The target was the uncharacterized protein sll0720 from Synechocystis sp.

Target sequence: MTADKYTVAINENALKILGEIVFLMGASQNFAKYPVSFIINYLLPSIYLNQYRIYRTVKDNKPIGFACWAFINDQVEKELIENDINLSVEERNSGENIYVLYFIAPFGHAKQIVHDLKNNIFPNKIVKGLRLDKDGKKVLRVATYYC

Starting binder sequence: MKKYKVILKAVLGDMTVEELEDKFKEKFPKHGELYGELDNQVYFEVKEDGIEAEIIAEYDEDMIVEEIEAESDDEEDLKKIVSFLSKLGFKPKN

Here is the predicted structure of the unmutated complex.
């Protein structure tokens, strides 16, 4: 279990971000049924690496979206596609292939998040996305987006 | 923001998101798409054959596409996308 690693990294800002993620997951039809362990095992490593962005309204600073990603080498990519998306901290920063792992946009802001990924985070990069099974663990399909 | 937008609804509710993706690949082989659990959404970007458009498709828990939003800065491009989607069983919302 990676709890000790996250205990060292947890601060007031990280706790705020985790609370906002819980709010976003609770508003999402898909993510609302995921267990708390999903946050720890599948989201928190990218948060620890600062490989995420949370989106908030300008007026009220209300959370409206979340995206996280990984940079993986070819071997990790093969393991991800063939096995389980449960990548370690080290694997999520192992190479040059860019994967958006999770994307939460329960209030209709998906296009704005895609535009931010395209224009600000990954300009001129090839980014891949995943269709996952209902448990959010196994890759069913890989999509490619040319930023 | 694009200038022109159309929202379409599934008529029979019988197309899965995977079937829609396959139809996009067949018609627009160079389209971009992005998903990573977009709250049961998939994003398509078409920039080929003189057409530029953005499409968001929403699907339910059974992976059935219910609603599609298509946008473009070019009204004729949007009409071409709407024509394509209409042939797949989606009707513009009035």
């Amino acid at each position: 279990m990676t709890a000790d690693k996250y205990t060292v990294a947890i601060n007031e800002n990280a706790l705020k971000i985790l609370g906002e993620i819980v709010f976003l997951m609770g508003a999402s039809q898909n993510f609302a049924k995921y267990p708390v362990s999903f946050i720890i095992n599948y989201l928190l490593p990218s948060i620890y690496l600062n490989q995420y962005r949370i989106y908030r309204t300008v007026k009220d600073n209300k959370p409206i979206g979340f995206a996280c990603w990984a940079f993986i080498n070819d071997q990790v990519e093969k393991e991800l596609i063939e096995n389980d998306i449960n990548l370690s901290v080290e694997e999520r920063n192992s190479g040059e292939n860019i994967y958006v792992l999770y994307f939460i946009a329960p209030f209709g802001h998906a296009k704005q998040i895609v535009h931010d990924l395209k224009n600000n985070i990954f300009p001129n990069k090839i980014v891949k996305g995943l269709r996952l099974d209902k448990d959010g663990k196994k890759v069913l399909r890989v999509a490619t987006y040319y930023c | 923001m694009k200038k022109y937008k159309v929202i379409l609804k599934a008529v029979l509710g019988d197309m899965t998101v995977e079937e829609l993706e396959d139809k996009f690949k067949e018609k627009f082989p160079k389209h971009g798409e992005l998903y990573g659990e977009l709250d049961n959404q998939v994003y398509f970007e078409v920039k080929e054959d003189g057409i530029e458009a953005e499409i968001i498709a929403e699907y339910d828990e059974d992976m059935i596409v219910e609603e599609i939003e298509a946008e473009s800065d070019d009204e004729e491009d949007l009409k071409k996308i709407v024509s394509f989607l209409s042939k797949l069983g989606f009707k513009p919302k009035n």

All structures and binding effects described here were computed by a predictive model, and none was measured.

The first step, E to Q at position 45 of the binder, was predicted to destabilize the complex. On strand 3, the glutamate had formed a salt bridge with target K118 and a hydrogen bond with target Y145. Glutamine still lay against Y145 and reached the neighbouring Y146, but made neither of those bonds, which suggested that the negative charge mattered here. The starting design remained the parent sequence.

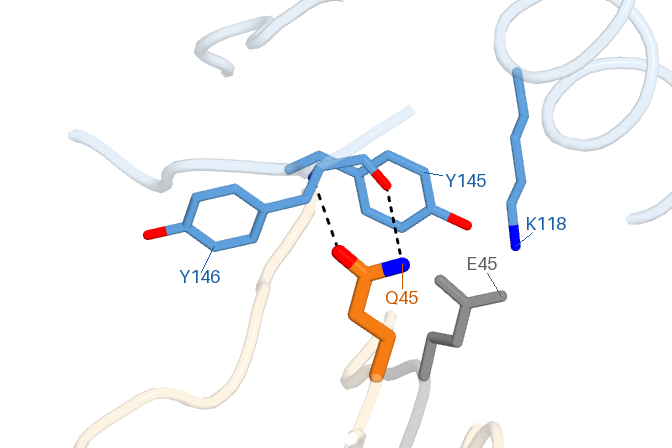
E to Q at position 45, with the old side chain in gray, the new one in orange, and target K118, Y145 and Y146 in blue. Throughout, dashed lines are the polar contacts of just the one model drawn; a bond that most other predictions lack is treated as absent in the text.

E to V at the same position brought a large predicted loss. The model could not place this variant with confidence, so its contacts were unknown. Valine is short and nonpolar, and presumably could replace neither the charge pairing with target K118 nor the hydrogen bonding that glutamine could still offer. E45 stayed.

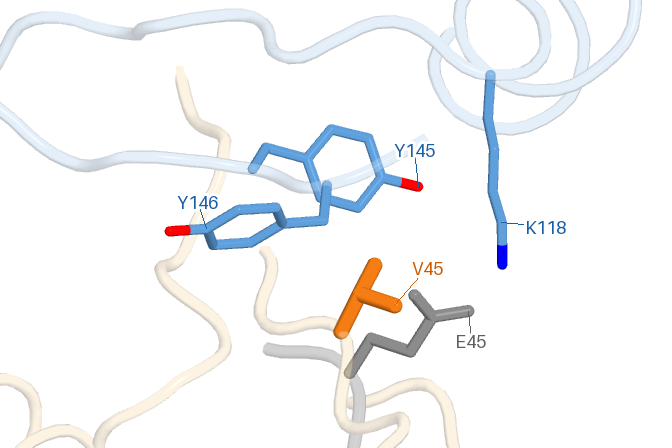
E to V at position 45, shown with target K118, Y145 and Y146.

The next mutation, Q to T at position 41, was predicted to be harmful and was dropped. This strand 3 glutamine had only grazed target A105 and A110, and threonine grazed A110 alone. Such light contacts explained little, although the hydrogen bond from binder E45 to target Y145 also disappeared.

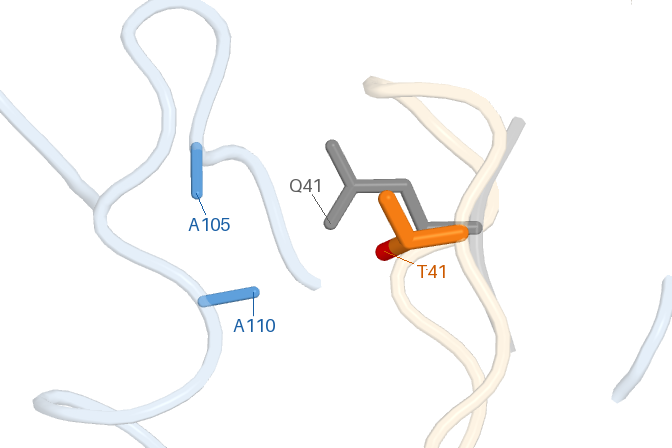
Q to T at position 41, beside target A105 and A110.

Changing E to Y at position 37 gave a predicted loss. The loop glutamate had rested against target L132 and hydrogen bonded to its backbone. Tyrosine touched more of the target, bonding to its Y34 and to the backbone from D133 to D135, but gave up the bond to L132. The bulky ring may have suited this loop poorly despite its wider reach, and it was not kept.

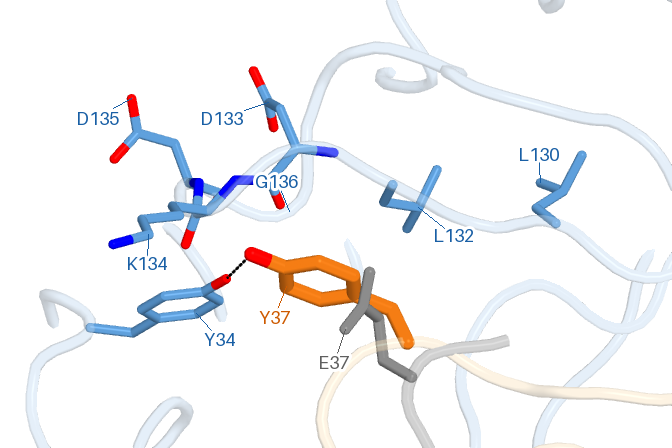
E to Y at position 37, with target Y34, L130 and the stretch from L132 to G136.

On strand 5, E to Q at position 71 was predicted to destabilize the complex. Glutamine stayed against target K111, but a neutral hydrogen bond replaced the salt bridge, and binder E45 lost its contact with target Y145. As at position 45, an acid seemed a better partner for a target lysine than the matching amide. The parent sequence was unchanged.

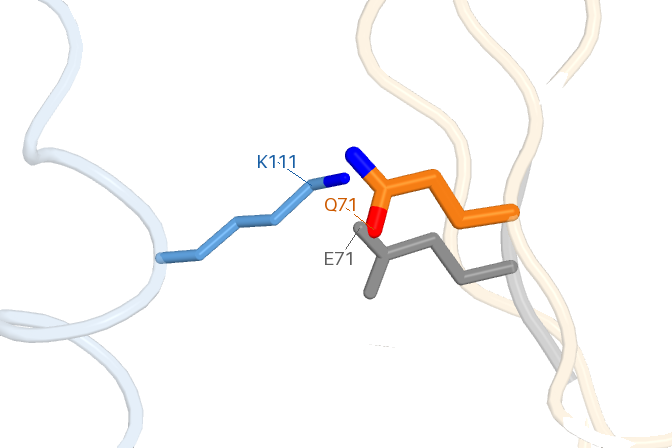
E to Q at position 71, next to target K111.

One step combined Y to P at position 35 with G to I at position 36, and the pair was predicted to be harmful. On strand 2, the tyrosine had covered target G129, L130, R131, R141 and A143, whereas proline met V100, K128 and G129. Isoleucine lay along target L130 to L132, while glycine had only brushed F103. Proline lacks both an aromatic ring and the backbone NH used in strand pairing, making it a plausible cause, but this step could not separate the mutations. The pair was set aside.

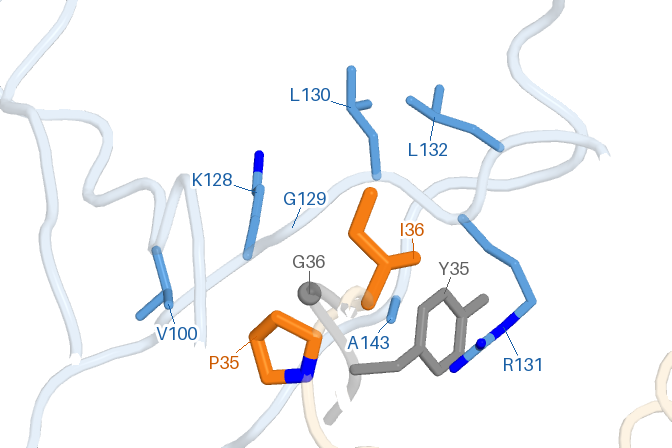
Y to P at position 35 and G to I at position 36, with target V100, K128 to L132 and A143.

Y to E at position 35, together with L to G at position 38, was predicted to destabilize the complex severely. Glutamate formed a salt bridge with target R131 but abandoned the rest of the surface that tyrosine had covered. In the following loop, the leucine had lightly touched target F103, and glycine instead bonded through its backbone to target S28. Lost aromatic packing and a floppier loop could each have contributed. Neither mutation was retained.

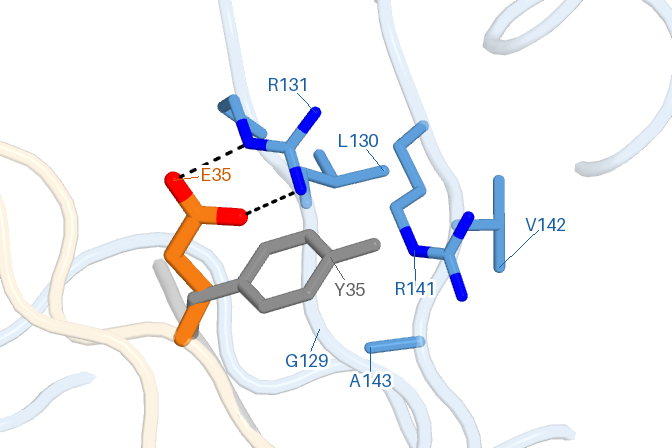
Y to E at position 35, with target G129 to R131 and R141 to A143.

Changing E to N at position 37 gave a large predicted gain. Asparagine kept the contact with target L132, leaned on Y102, and hydrogen bonded to the target backbone at L101, F103 and L130. Its own backbone also paired with that of F103. A short amide can both donate and accept hydrogen bonds, which probably let it fit against these target strands in a way that glutamate and tyrosine had not. This variant became the parent sequence.

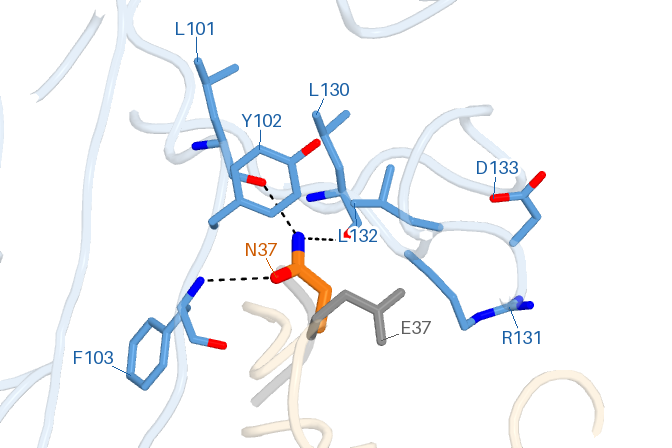
E to N at position 37, with target L101 to F103 and L130 to D133.

L to M at position 34 was predicted to be harmless, with no clear benefit. The strand 2 leucine had sat against target F103 and Y145, and methionine kept F103 while trading Y145 for V100, V114 and V127. This hydrophobic patch appeared to accept either side chain, so the leucine stayed.

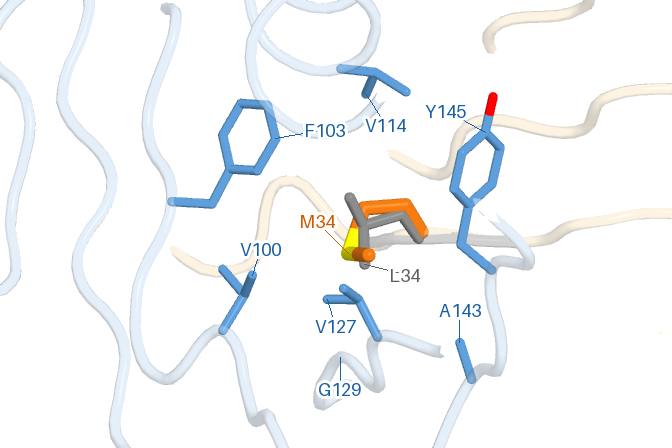
L to M at position 34, among target V100, F103, V114, V127 and Y145.

A predicted loss followed from pairing G to S at position 32 with N to G at position 40. On strand 2, serine pressed against target Y145 and Y146, which glycine had only skimmed. The loop asparagine had no steady partner, and its replacement just reached target N30. These contacts did not explain the result, though moving a glycine may have altered the backbone's preferred shape. Both mutations were discarded.

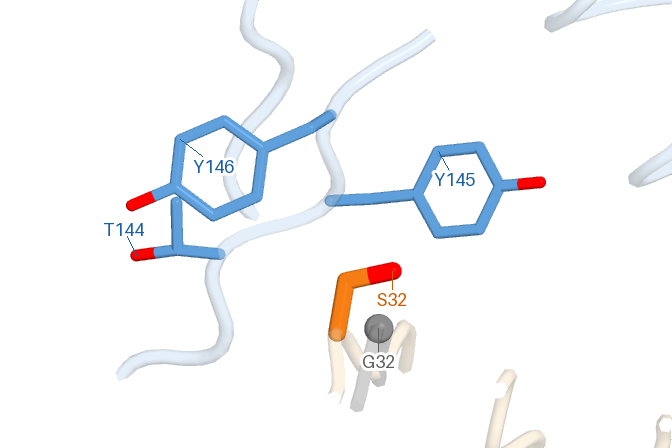
G to S at position 32, beside target T144, Y145 and Y146.

E to D at position 69 left predicted stability about the same. The shorter acid on strand 5 still formed the salt bridge with target K111, suggesting that side-chain length mattered little as long as the charges could meet. The parent sequence kept E69.

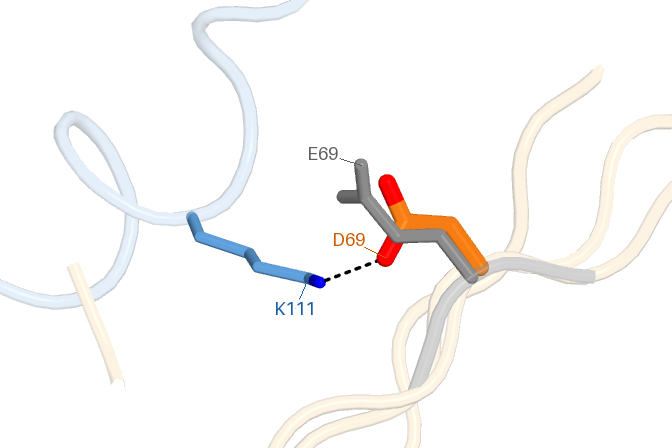
E to D at position 69, next to target K111.

The step that joined K to D at position 25 with K to G at position 30 was predicted to stabilize the complex. On helix 1, the lysine had made no lasting contact, whereas aspartate formed a salt bridge with target R141. That arginine also gained binder E33 as a partner and lost binder E18 and D22. Loop position 30 only brushed target Y146 before and after. The charge reversal offered the more visible explanation, but neither mutation was tested alone. Both joined N37 in the parent sequence.

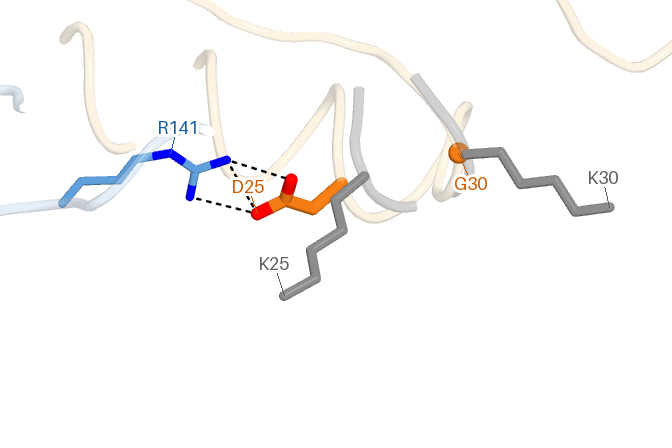
K to D at position 25 and K to G at position 30, shown with target R141.

E to V at position 33 was predicted to be neutral. Valine gave up the salt bridge with target R141 but preserved the contact with A143 and the backbone pairing with T144. The main chain may have been what counted at this strand 2 position, or a restored bridge from binder D22 to R141 may have compensated. The glutamate was left in place.

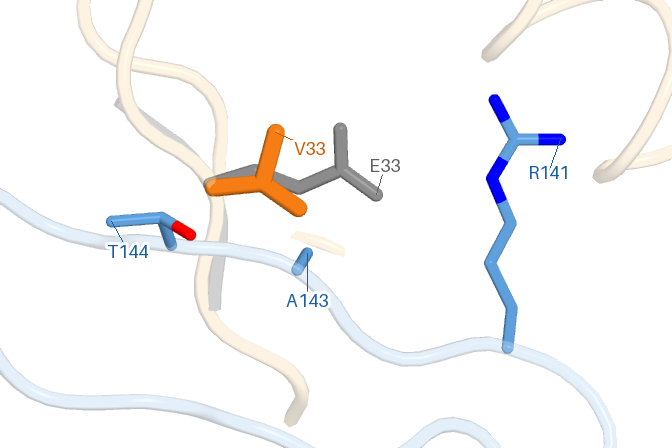
E to V at position 33, with target R141, A143 and T144.

Combining L to M at position 34 with L to Q at position 38 produced neither a predicted gain nor a loss. Methionine again moved from target Y145 toward the patch around V100 and V114. In the parent sequence, binder L38 by now nestled among target Y34, F38, Y102, F103 and I104. Glutamine retained much of that packing and the backbone pairing with F103, and added a hydrogen bond to target Y34. The site thus seemed to tolerate a neutral polar side chain, at least alongside methionine. Neither mutation was carried forward.

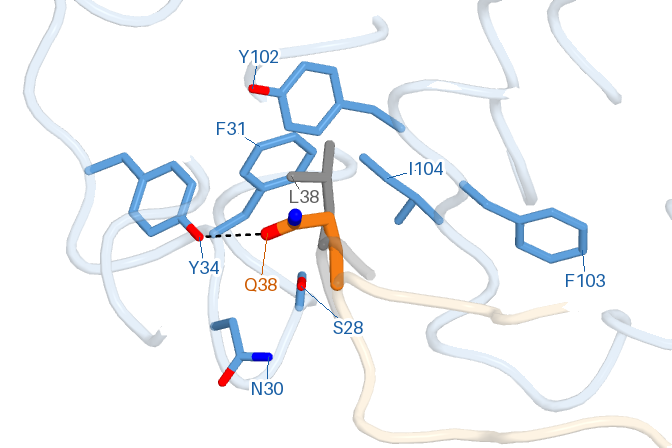
L to Q at position 38, with target S28, N30, F31, Y34 and Y102 to I104.

L to D at position 38 was predicted to be very harmful. Aspartate hydrogen bonded to target S28 and touched F31 and I104, but lost the packing against target Y34, F38, Y102 and F103. The adjacent binder N37 also lost its bonds to the backbone of target L101 and F103. A short, charged side chain probably fitted this aromatic pocket badly and disturbed its neighbour. The leucine was kept.

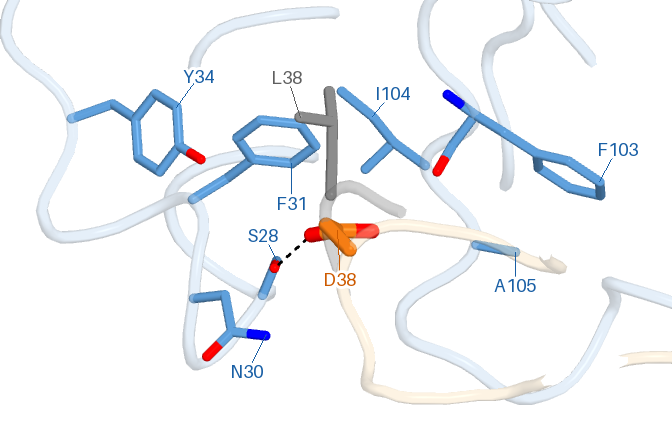
L to D at position 38, with target S28, N30, F31, Y34 and F103 to A105.

In the same loop, D to L at position 39 resulted in a predicted loss. Leucine added contact with target S28 and P106, but could not reproduce the aspartate's hydrogen bond to the backbone of target A105. Binder Q41 lost its bond to that backbone too. Polar anchoring appeared to be worth more here than extra nonpolar surface, and D39 remained.

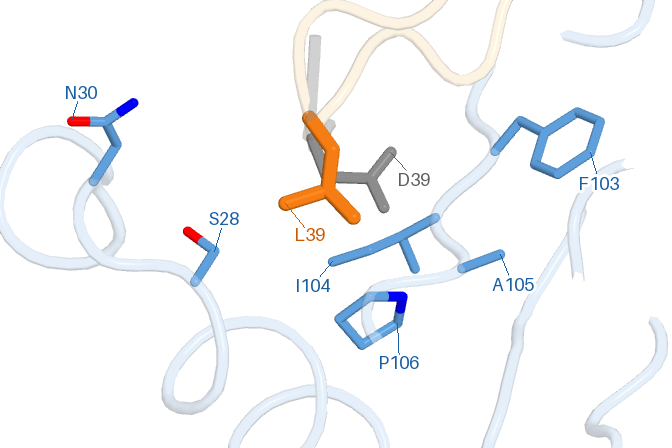
D to L at position 39, with target S28, N30 and F103 to P106.

G to I at position 36, this time alone, was predicted to be helpful. Where glycine had hardly reached target F103, isoleucine settled against F103, I104 and A110, while binder D39 picked up a hydrogen bond to target S28. A branched hydrophobic residue suits a strand and probably filled an empty space. This also pointed to proline as the problem in the earlier pair, although the parent sequence and the isoleucine's contacts had differed then. The mutation was kept.

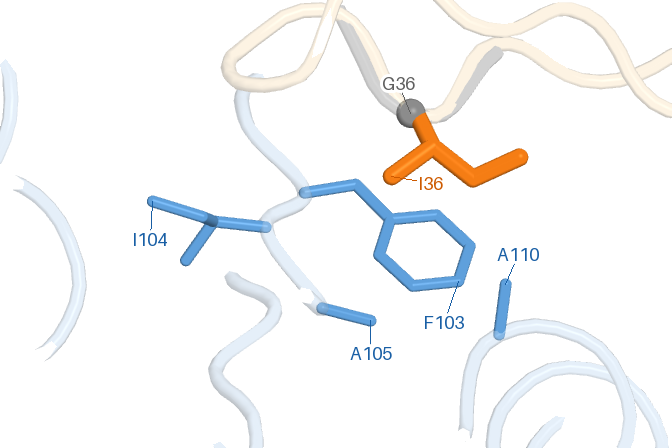
G to I at position 36, with target F103, I104, A105 and A110.

The best design overall had this sequence: MKKYKVILKAVLGDMTVEELEDKFDEKFPGHGELYINLDNQVYFEVKEDGIEAEIIAEYDEDMIVEEIEAESDDEEDLKKIVSFLSKLGFKPKN

It carried K to D at position 25, K to G at position 30, G to I at position 36 and E to N at position 37. Together they gave a large predicted gain over the start, and the interface was modelled with confidence.

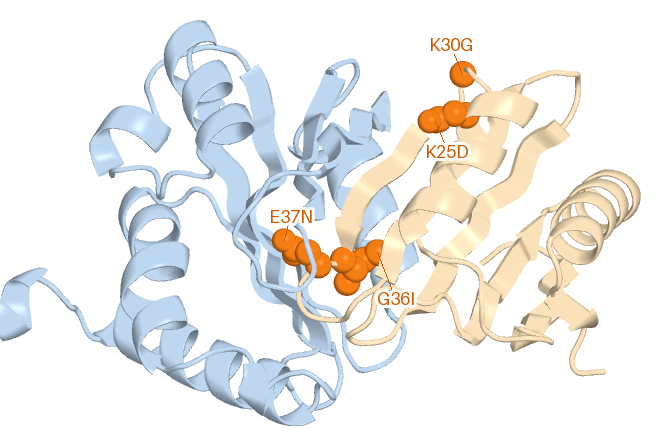
The whole final complex, with the target in pale blue, the binder in pale orange, and side chains that differ from the start as orange spheres.

The predictions favored an interface built around the binder's strand 2 and the loop after it. Position 33 paired its backbone with target T144 as either glutamate or valine, and position 34 accepted leucine or methionine. Tyrosine at 35 covered the target surface around G129 to R131, and isoleucine at 36 met target F103, I104 and A110. The clearest gain came from asparagine at 37, bonded to the backbone of target L101 and F103. Leucine at 38 suited the aromatic pocket, where glutamine also seemed tolerable, and aspartate at 39 held the backbone of target A105.

Around this core, the predictions favored acids facing the target's basic residues: glutamate at 45 for K118, glutamate at 71 and either acid at 69 for K111, and an acidic face on helix 1 for R131 and R141. That face included D25, which was tested only together with G30. They disfavored removing the charge at 45 or 71, and placing tyrosine at 37, aspartate at 38, leucine at 39 or threonine at 41. Paired mutations also cast doubt on proline or glutamate at 35, serine at 32, and glycine at 38 or 40.